Interviewer: The target is the bacterial nucleoside diphosphate kinase regulator.

Target sequence: MIKRKIYITEKDKVKLRNLFGKTLGMSNNDLKSMKELLEEIERAEVMTDENIDETVITMNSTFVVEDINTHKEYDYTIVYPEFADSSKNKISILAPVGTALLGYKVGDIVEWSVPAGKRKFRIKEMLYQPEAAVKSLNKVK

Starting minibinder: MNLDPYYERAIELIDRMEDLEDRLAAAGGKSPELKRQLRETRDEIMALIRAFQRDLPKEQARQAREKKGNNQ

This is the structural model for those sequences.
Amino acid sequence: MIKRKIYITEKDKVKLRNLFGKTLGMSNNDLKSMKELLEEIERAEVMTDENIDETVITMNSTFVVEDINTHKEYDYTIVYPEFADSSKNKISILAPVGTALLGYKVGDIVEWSVPAGKRKFRIKEMLYQPEAAVKSLNKVK
Amino acid sequence: MNLDPYYERAIELIDRMEDLEDRLAAAGGKSPELKRQLRETRDEIMALIRAFQRDLPKEQARQAREKKGNNQ
Repeated sequence: MIKRKIYITEKDKVKLRNLFGKTLGMSNNDLKSMKELLEEIERAEVMTDENIDETVITMNSTFVVEDINTHKEYDYTIVYPEFADSSKNKISILAPVGTALLGYKVGDIVEWSVPAGKRKFRIKEMLYQPEAAVKSLNKVK
Repeated sequence: MNLDPYYERAIELIDRMEDLEDRLAAAGGKSPELKRQLRETRDEIMALIRAFQRDLPKEQARQAREKKGNNQ
């Protein structure tokens, strides 16, 4: 499958690479997720916080996805593993859905594997991107 | 210290692990040789992670000293 170009900030790339040291003793499936994450961040175009497009899913972004088949919408926040909380829709970057979504933009269609097959979501809307929020606060003119 | 070789090697080893799992499944799960290679590959992955864990604090300590370079 040909994968679309993705984008990542310099700070997120460093932090995500360091997660590699936290995979000791993990299952083979978790190691596969880590490999996919490493491959994504190594192929990603690296941007500064100033230059990253405000519709890109970055770490700690909150956004809306739509299931292609049902049209049901879900709000997610992508977080580092220690902050995961399914009751608040905070999904770990190491979960399959988190790994699949990082670095894509509003309008992209993304799929990942679940036990029942593959699910496809369209990234519908960015609700909060930390990088964009900081830039809005710094605009004085 | 450059940590990129750890990431490159990890991708290689995990790819090998996936290939061995697929080949073992194709063999009905009954190949002692594929099972041995899978165990060895997983052991190599764990050894790589331990080496990364050993080297990461050294890199972090070096970066911290650079941030304090204007102090004493």

Designer: Every structure here, and every gain, loss or tie, is computed rather than measured.

Interviewer: What does the first trial, binder edit Y7->F, do?

Designer: It is predicted to boost binding greatly, and becomes the template. Position 7, in the first helix, lies against target R17, F20 and L38 with either ring, while binder F52 gains contact with target N18. The edit removes only a hydroxyl, so this largely greasy spot may prefer a ring with no polar group to bury.

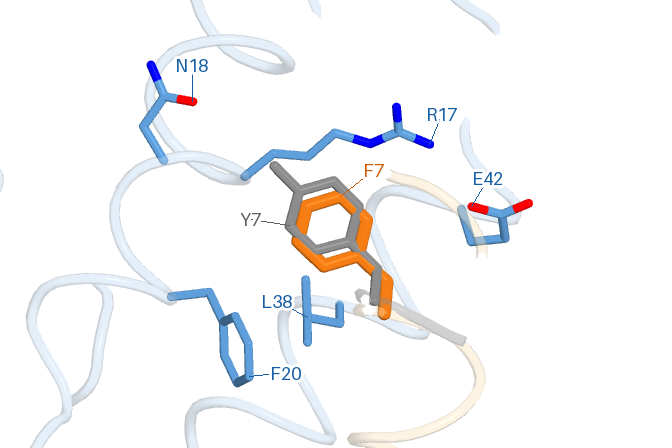
Y7->F beside target R17, F20 and L38, with the old side chain gray, the new one orange and target residues blue. The close-ups each come from a single predicted structure, whose polar contacts are dashed; the discussion ignores those that don't recur across predictions.

Interviewer: What about F7->W + D15->L + M46->F + L56->N?

Designer: Computed binding goes down sharply, and the model cannot place the binder reliably. Leucine cannot keep binder D15's salt bridge to target K35, and tryptophan may crowd the spot F7 fills, but no single edit can be blamed.

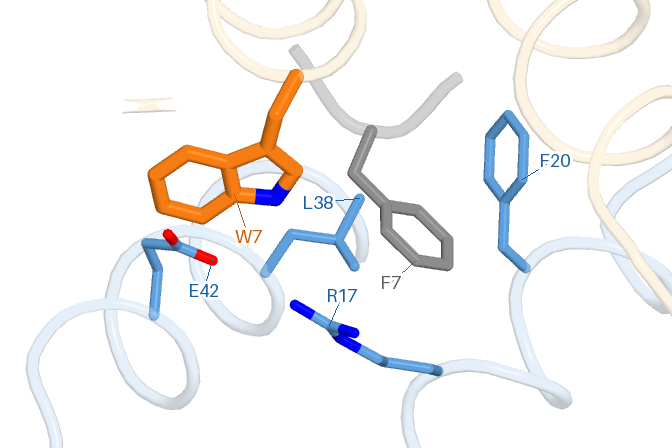
F7->W, laid onto the template's pose, near target R17, F20 and L38.

Interviewer: And A10->L + D15->W + M46->S + Q53->I?

Designer: That is far inferior by the score. Binder M46 covers target L24 and L31, whereas serine only grazes L24. W15 hydrogen-bonds to target E39 but gives up the K35 salt bridge, and binder L48 and I49 lose target F20. L10 still meets F20 and I53 adds target L24, apparently too little to compensate.

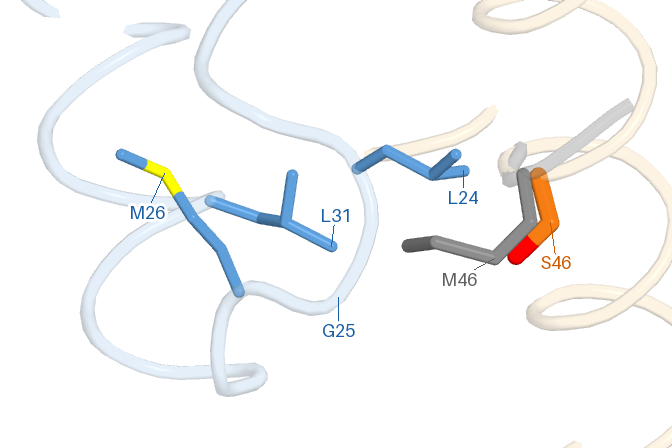
M46->S near target L24, M26 and L31.

Interviewer: How does I14->H + D15->N + L48->E + F52->Y fare?

Designer: It is a large predicted loss, with no dependable arrangement of the complex. In the template, I14 rests on target L31, K32 and K35, and both L48 and F52 touch target F20. Adding polarity to those nonpolar contacts plausibly hurts, as may removing the charge at 15.

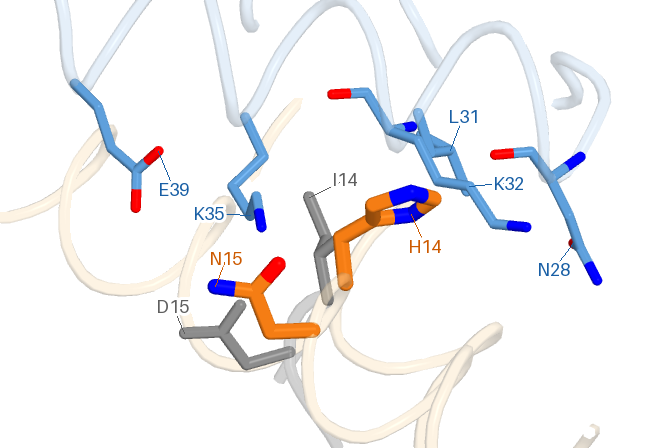
I14->H + D15->N, laid onto the template's pose, near target L31, K32 and K35.

Interviewer: What happens with F52->L alone?

Designer: The binder is less likely to bind, by the model. F52, in the second helix, spans target N18, F20 and G21, while leucine reaches only F20. Binder I14, L48 and I49 each lose a contact too, despite new polar links from binder Q60 and K67. A broad ring seems better at covering the backbone that a glycine leaves exposed.

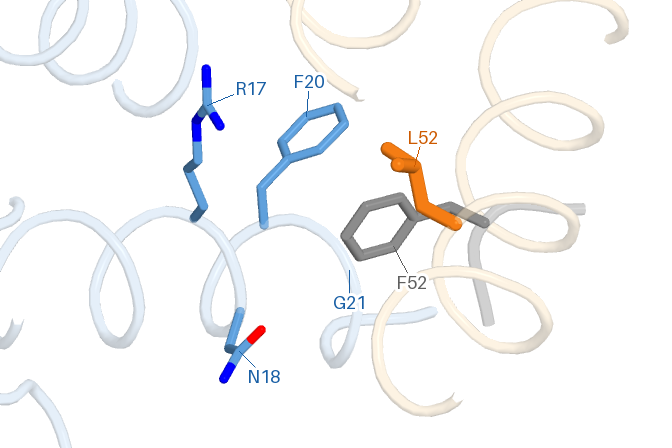
F52->L beside target N18, F20 and G21.

Interviewer: And F7->L + I14->M + R42->A + R50->L?

Designer: These are predicted to diminish binding severely, and the binder's position becomes uncertain. The ring at 7 is gone, and alanine cannot make binder R42's hydrogen bonds to target N28 and the M26 backbone. Reshaping the contacts at 14 and 50 could also contribute.

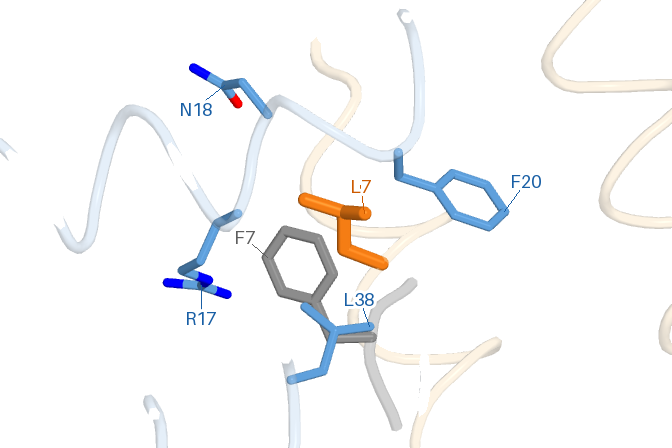
F7->L near target R17, F20 and L38.

Interviewer: What comes of A10->Y + E18->M + D19->E + Q53->R?

Designer: Computed binding goes up, and this becomes the template. Binder A10 touches only target F20, but tyrosine also reaches L31, M34, K35 and L38 and hydrogen-bonds to the L31 backbone. M18 keeps target K32 while giving up a salt bridge to K35. R53 keeps the hydrogen bond to target G21's backbone and adds L24, and E19 makes no lasting contact. Filling the hydrophobic space at 10 is a likely cause, though it is not isolated.

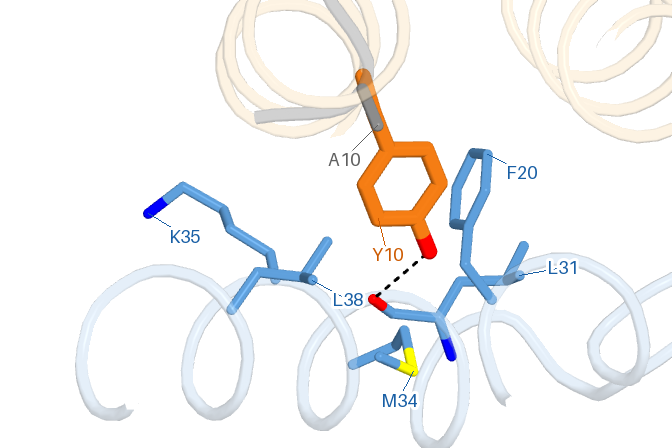
A10->Y among target F20, L31, M34, K35 and L38.

Interviewer: What about Y10->R + I11->T + L48->E + I49->T?

Designer: The predicted loss is large, and no trustworthy complex emerges. Template residues Y10, L48 and I49 all touch target F20, and I11 lies against target K35 and E39. Making all four charged or more polar probably spoils the hydrophobic center of the interface.

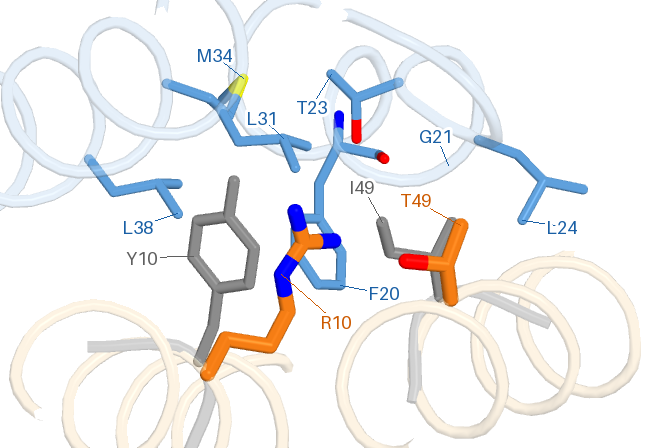
Y10->R + I49->T, laid onto the template's pose, near target F20, L24 and L31.

Interviewer: And Q72->N?

Designer: The score is essentially level, so the template stays. This is the binder's terminal residue, and neither amide holds any contact with the target.

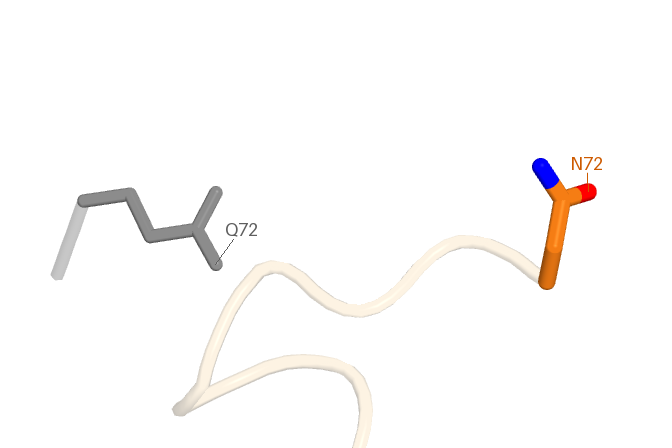
Q72->N, with the old binder laid onto the new pose and no target residue close enough to draw.

Interviewer: How does L3->Q + Y10->F + M46->R + R53->V compare?

Designer: Predicted binding is about unchanged, and the edits are not kept. F10 touches the same target residues as tyrosine without the hydrogen bond, which suggests the ring matters more than the hydroxyl. Q3 gains hydrogen bonds to target R17 and N18. However, R46 loses target L31, V53 loses target L24 and the bond to G21, and binder R42's hydrogen bonds disappear. Gains and losses may cancel.

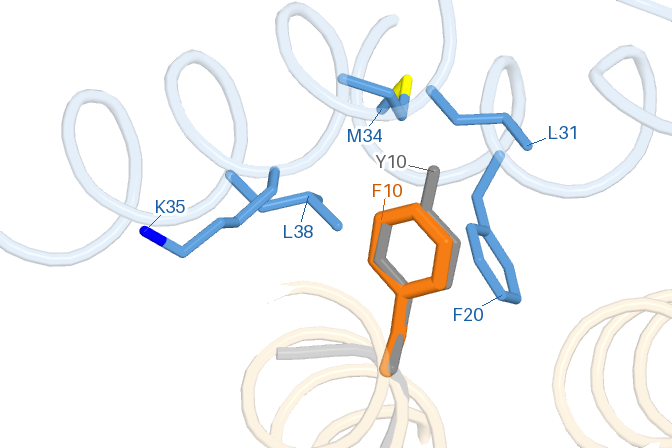
Y10->F among target F20, L31, M34, K35 and L38.

Interviewer: What does M18->Q + R42->T + L48->V + R53->S give?

Designer: A design that is inferior by the score. T42 loses the arginine's bonds to target M26 and N28, and S53 keeps the bond to target G21 but loses the surrounding packing. Q18 hydrogen-bonds to target K32, and V48 still meets target F20. Shorter side chains plausibly cover too little, although the previous trial loses R42's bonds without a net cost.

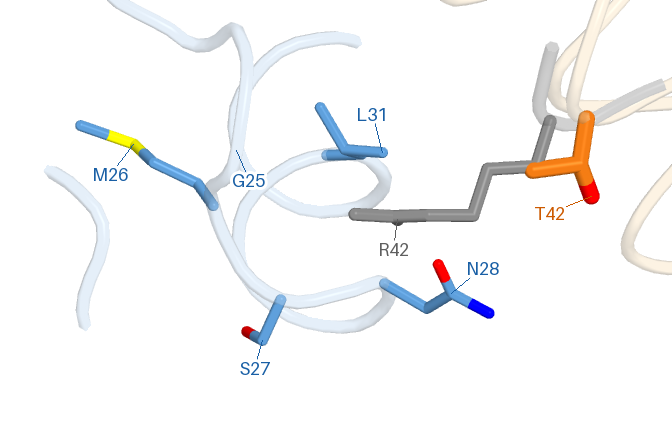
R42->T near target M26, S27 and N28.

Interviewer: And I14->S + M18->Q + F52->H + L56->A?

Designer: Computed binding goes down steeply, leaving the docking unresolved. Serine and alanine offer less surface where I14 meets target L31 and L56 meets target N18, and histidine puts a polar ring beside target F20. Lost nonpolar packing is a reasonable guess.

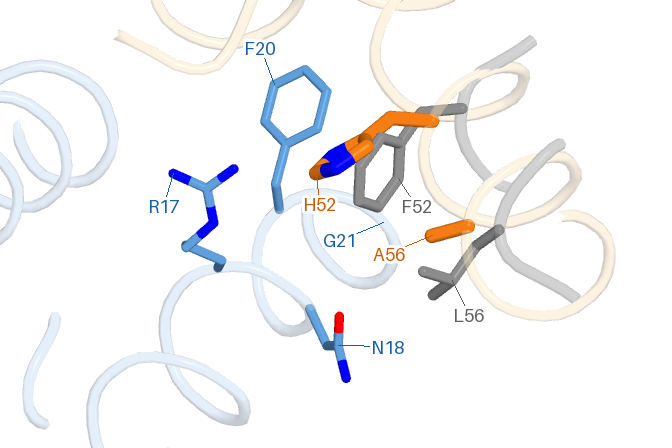
F52->H + L56->A, laid onto the template's pose, near target N18, F20 and G21.

Interviewer: What about M17->Q + E21->R + F52->V + L56->Q?

Designer: It is much less likely to bind, by the model, and the binder shifts. V52 loses all of the ring's contacts, Q17 drops target N28 and K32, and R21 forfeits the salt bridge to K32. Binder Y10 also slips off target L31 and M34. New hydrogen bonds, from R21 to target M26 and Q56 to target N18, apparently cannot make up for that.

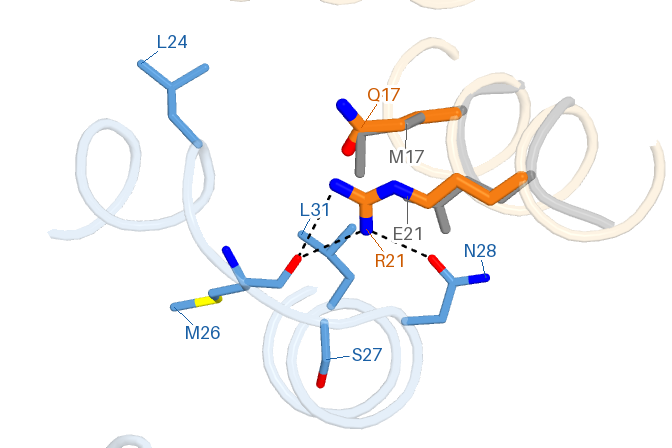
E21->R + M17->Q, with the old binder laid onto the new pose, near target M26, N28 and L31.

Interviewer: How does F7->Y + Y10->F + I14->L + R42->Y turn out?

Designer: It is far inferior by the score, with no reliable binding geometry. Restoring the hydroxyl at 7 reverses the first trial's gain, whereas F10 is tolerated in another combination. Changing the branching at 14 and replacing binder R42's hydrogen-bonding group may add to the cost.

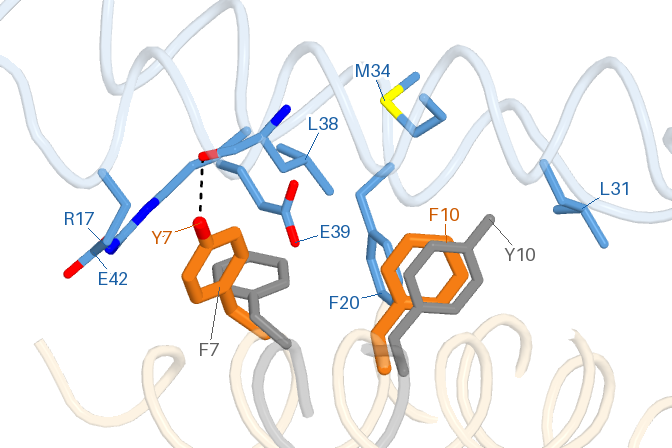
Y10->F + F7->Y near target R17, F20, L31 and L38.

Interviewer: And Y10->V + I11->Y + M17->L + M46->L?

Designer: The model predicts a large loss and cannot settle where the binder sits. Valine is probably too small for the space Y10 fills between target F20, L31 and M34. The edits at 11, 17 and 46 also alter contact residues, so the cause stays open.

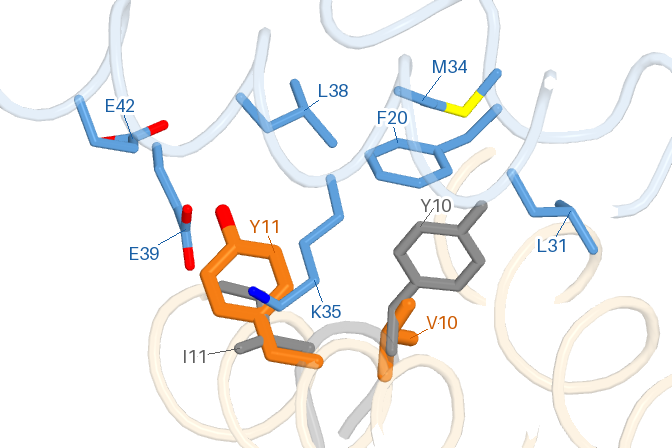
Y10->V + I11->Y near target F20, M34, K35, L38 and E39.

Interviewer: What does L3->F + I11->Y + A51->D + P57->R do?

Designer: It is a predicted gain, and becomes the template. I11 touches target K35 and E39, and tyrosine adds L38, so the same edit need not be the culprit in the previous trial. F3, like leucine, only brushes target R17. D51 and R57 stay off the target, though removing a proline might steady the second helix. No edit can take sole credit.

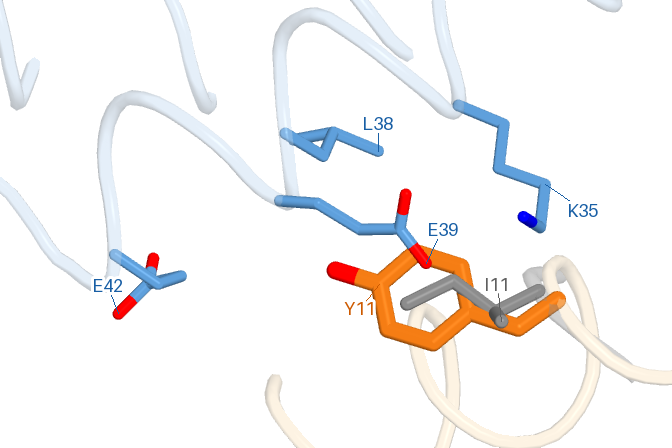
I11->Y beside target K35, L38 and E39.

Interviewer: Which design is best overall?

Designer: That last template, far superior to the start by the score and with a confidently modelled interface. It carries L3->F + Y7->F + A10->Y + I11->Y + E18->M + D19->E + A51->D + Q53->R + P57->R.

Final sequence: MNFDPYFERYYELIDRMMELEDRLAAAGGKSPELKRQLRETRDEIMALIRDFRRDLRKEQARQAREKKGNNQ

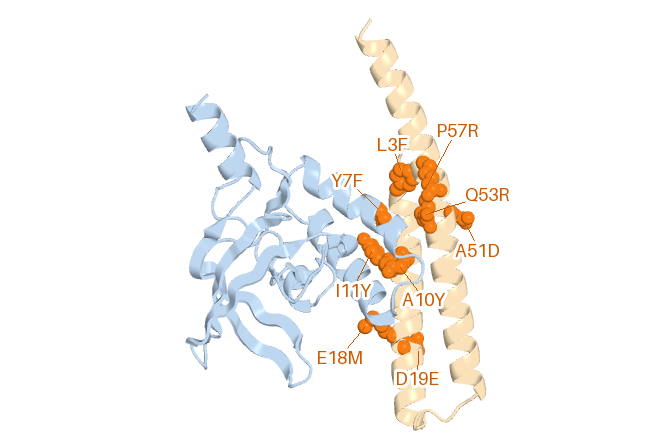
The final complex, with the target pale blue, the binder pale orange and side chains that differ from the start as orange spheres.

Interviewer: What does this target want from a binder?

Designer: The predictions favor broad hydrophobic cover of target F20, L24, L31, M34 and L38. Single edits support phenylalanine at binder positions 7 and 52. Combined edits suggest an aromatic ring at 10 and room for tyrosine at 11, with nonpolar I14, M46, L48 and I49 completing the patch.

Around it, the best design keeps salt bridges from binder D4, D15 and E21 to target R17, K35 and K32, respectively, and hydrogen bonds from binder R42 to target M26 and N28, though none is tested alone. The predictions argue against a hydroxyl at 7, smaller side chains at 52, and groups of edits that shrink the hydrophobic center or make it polar.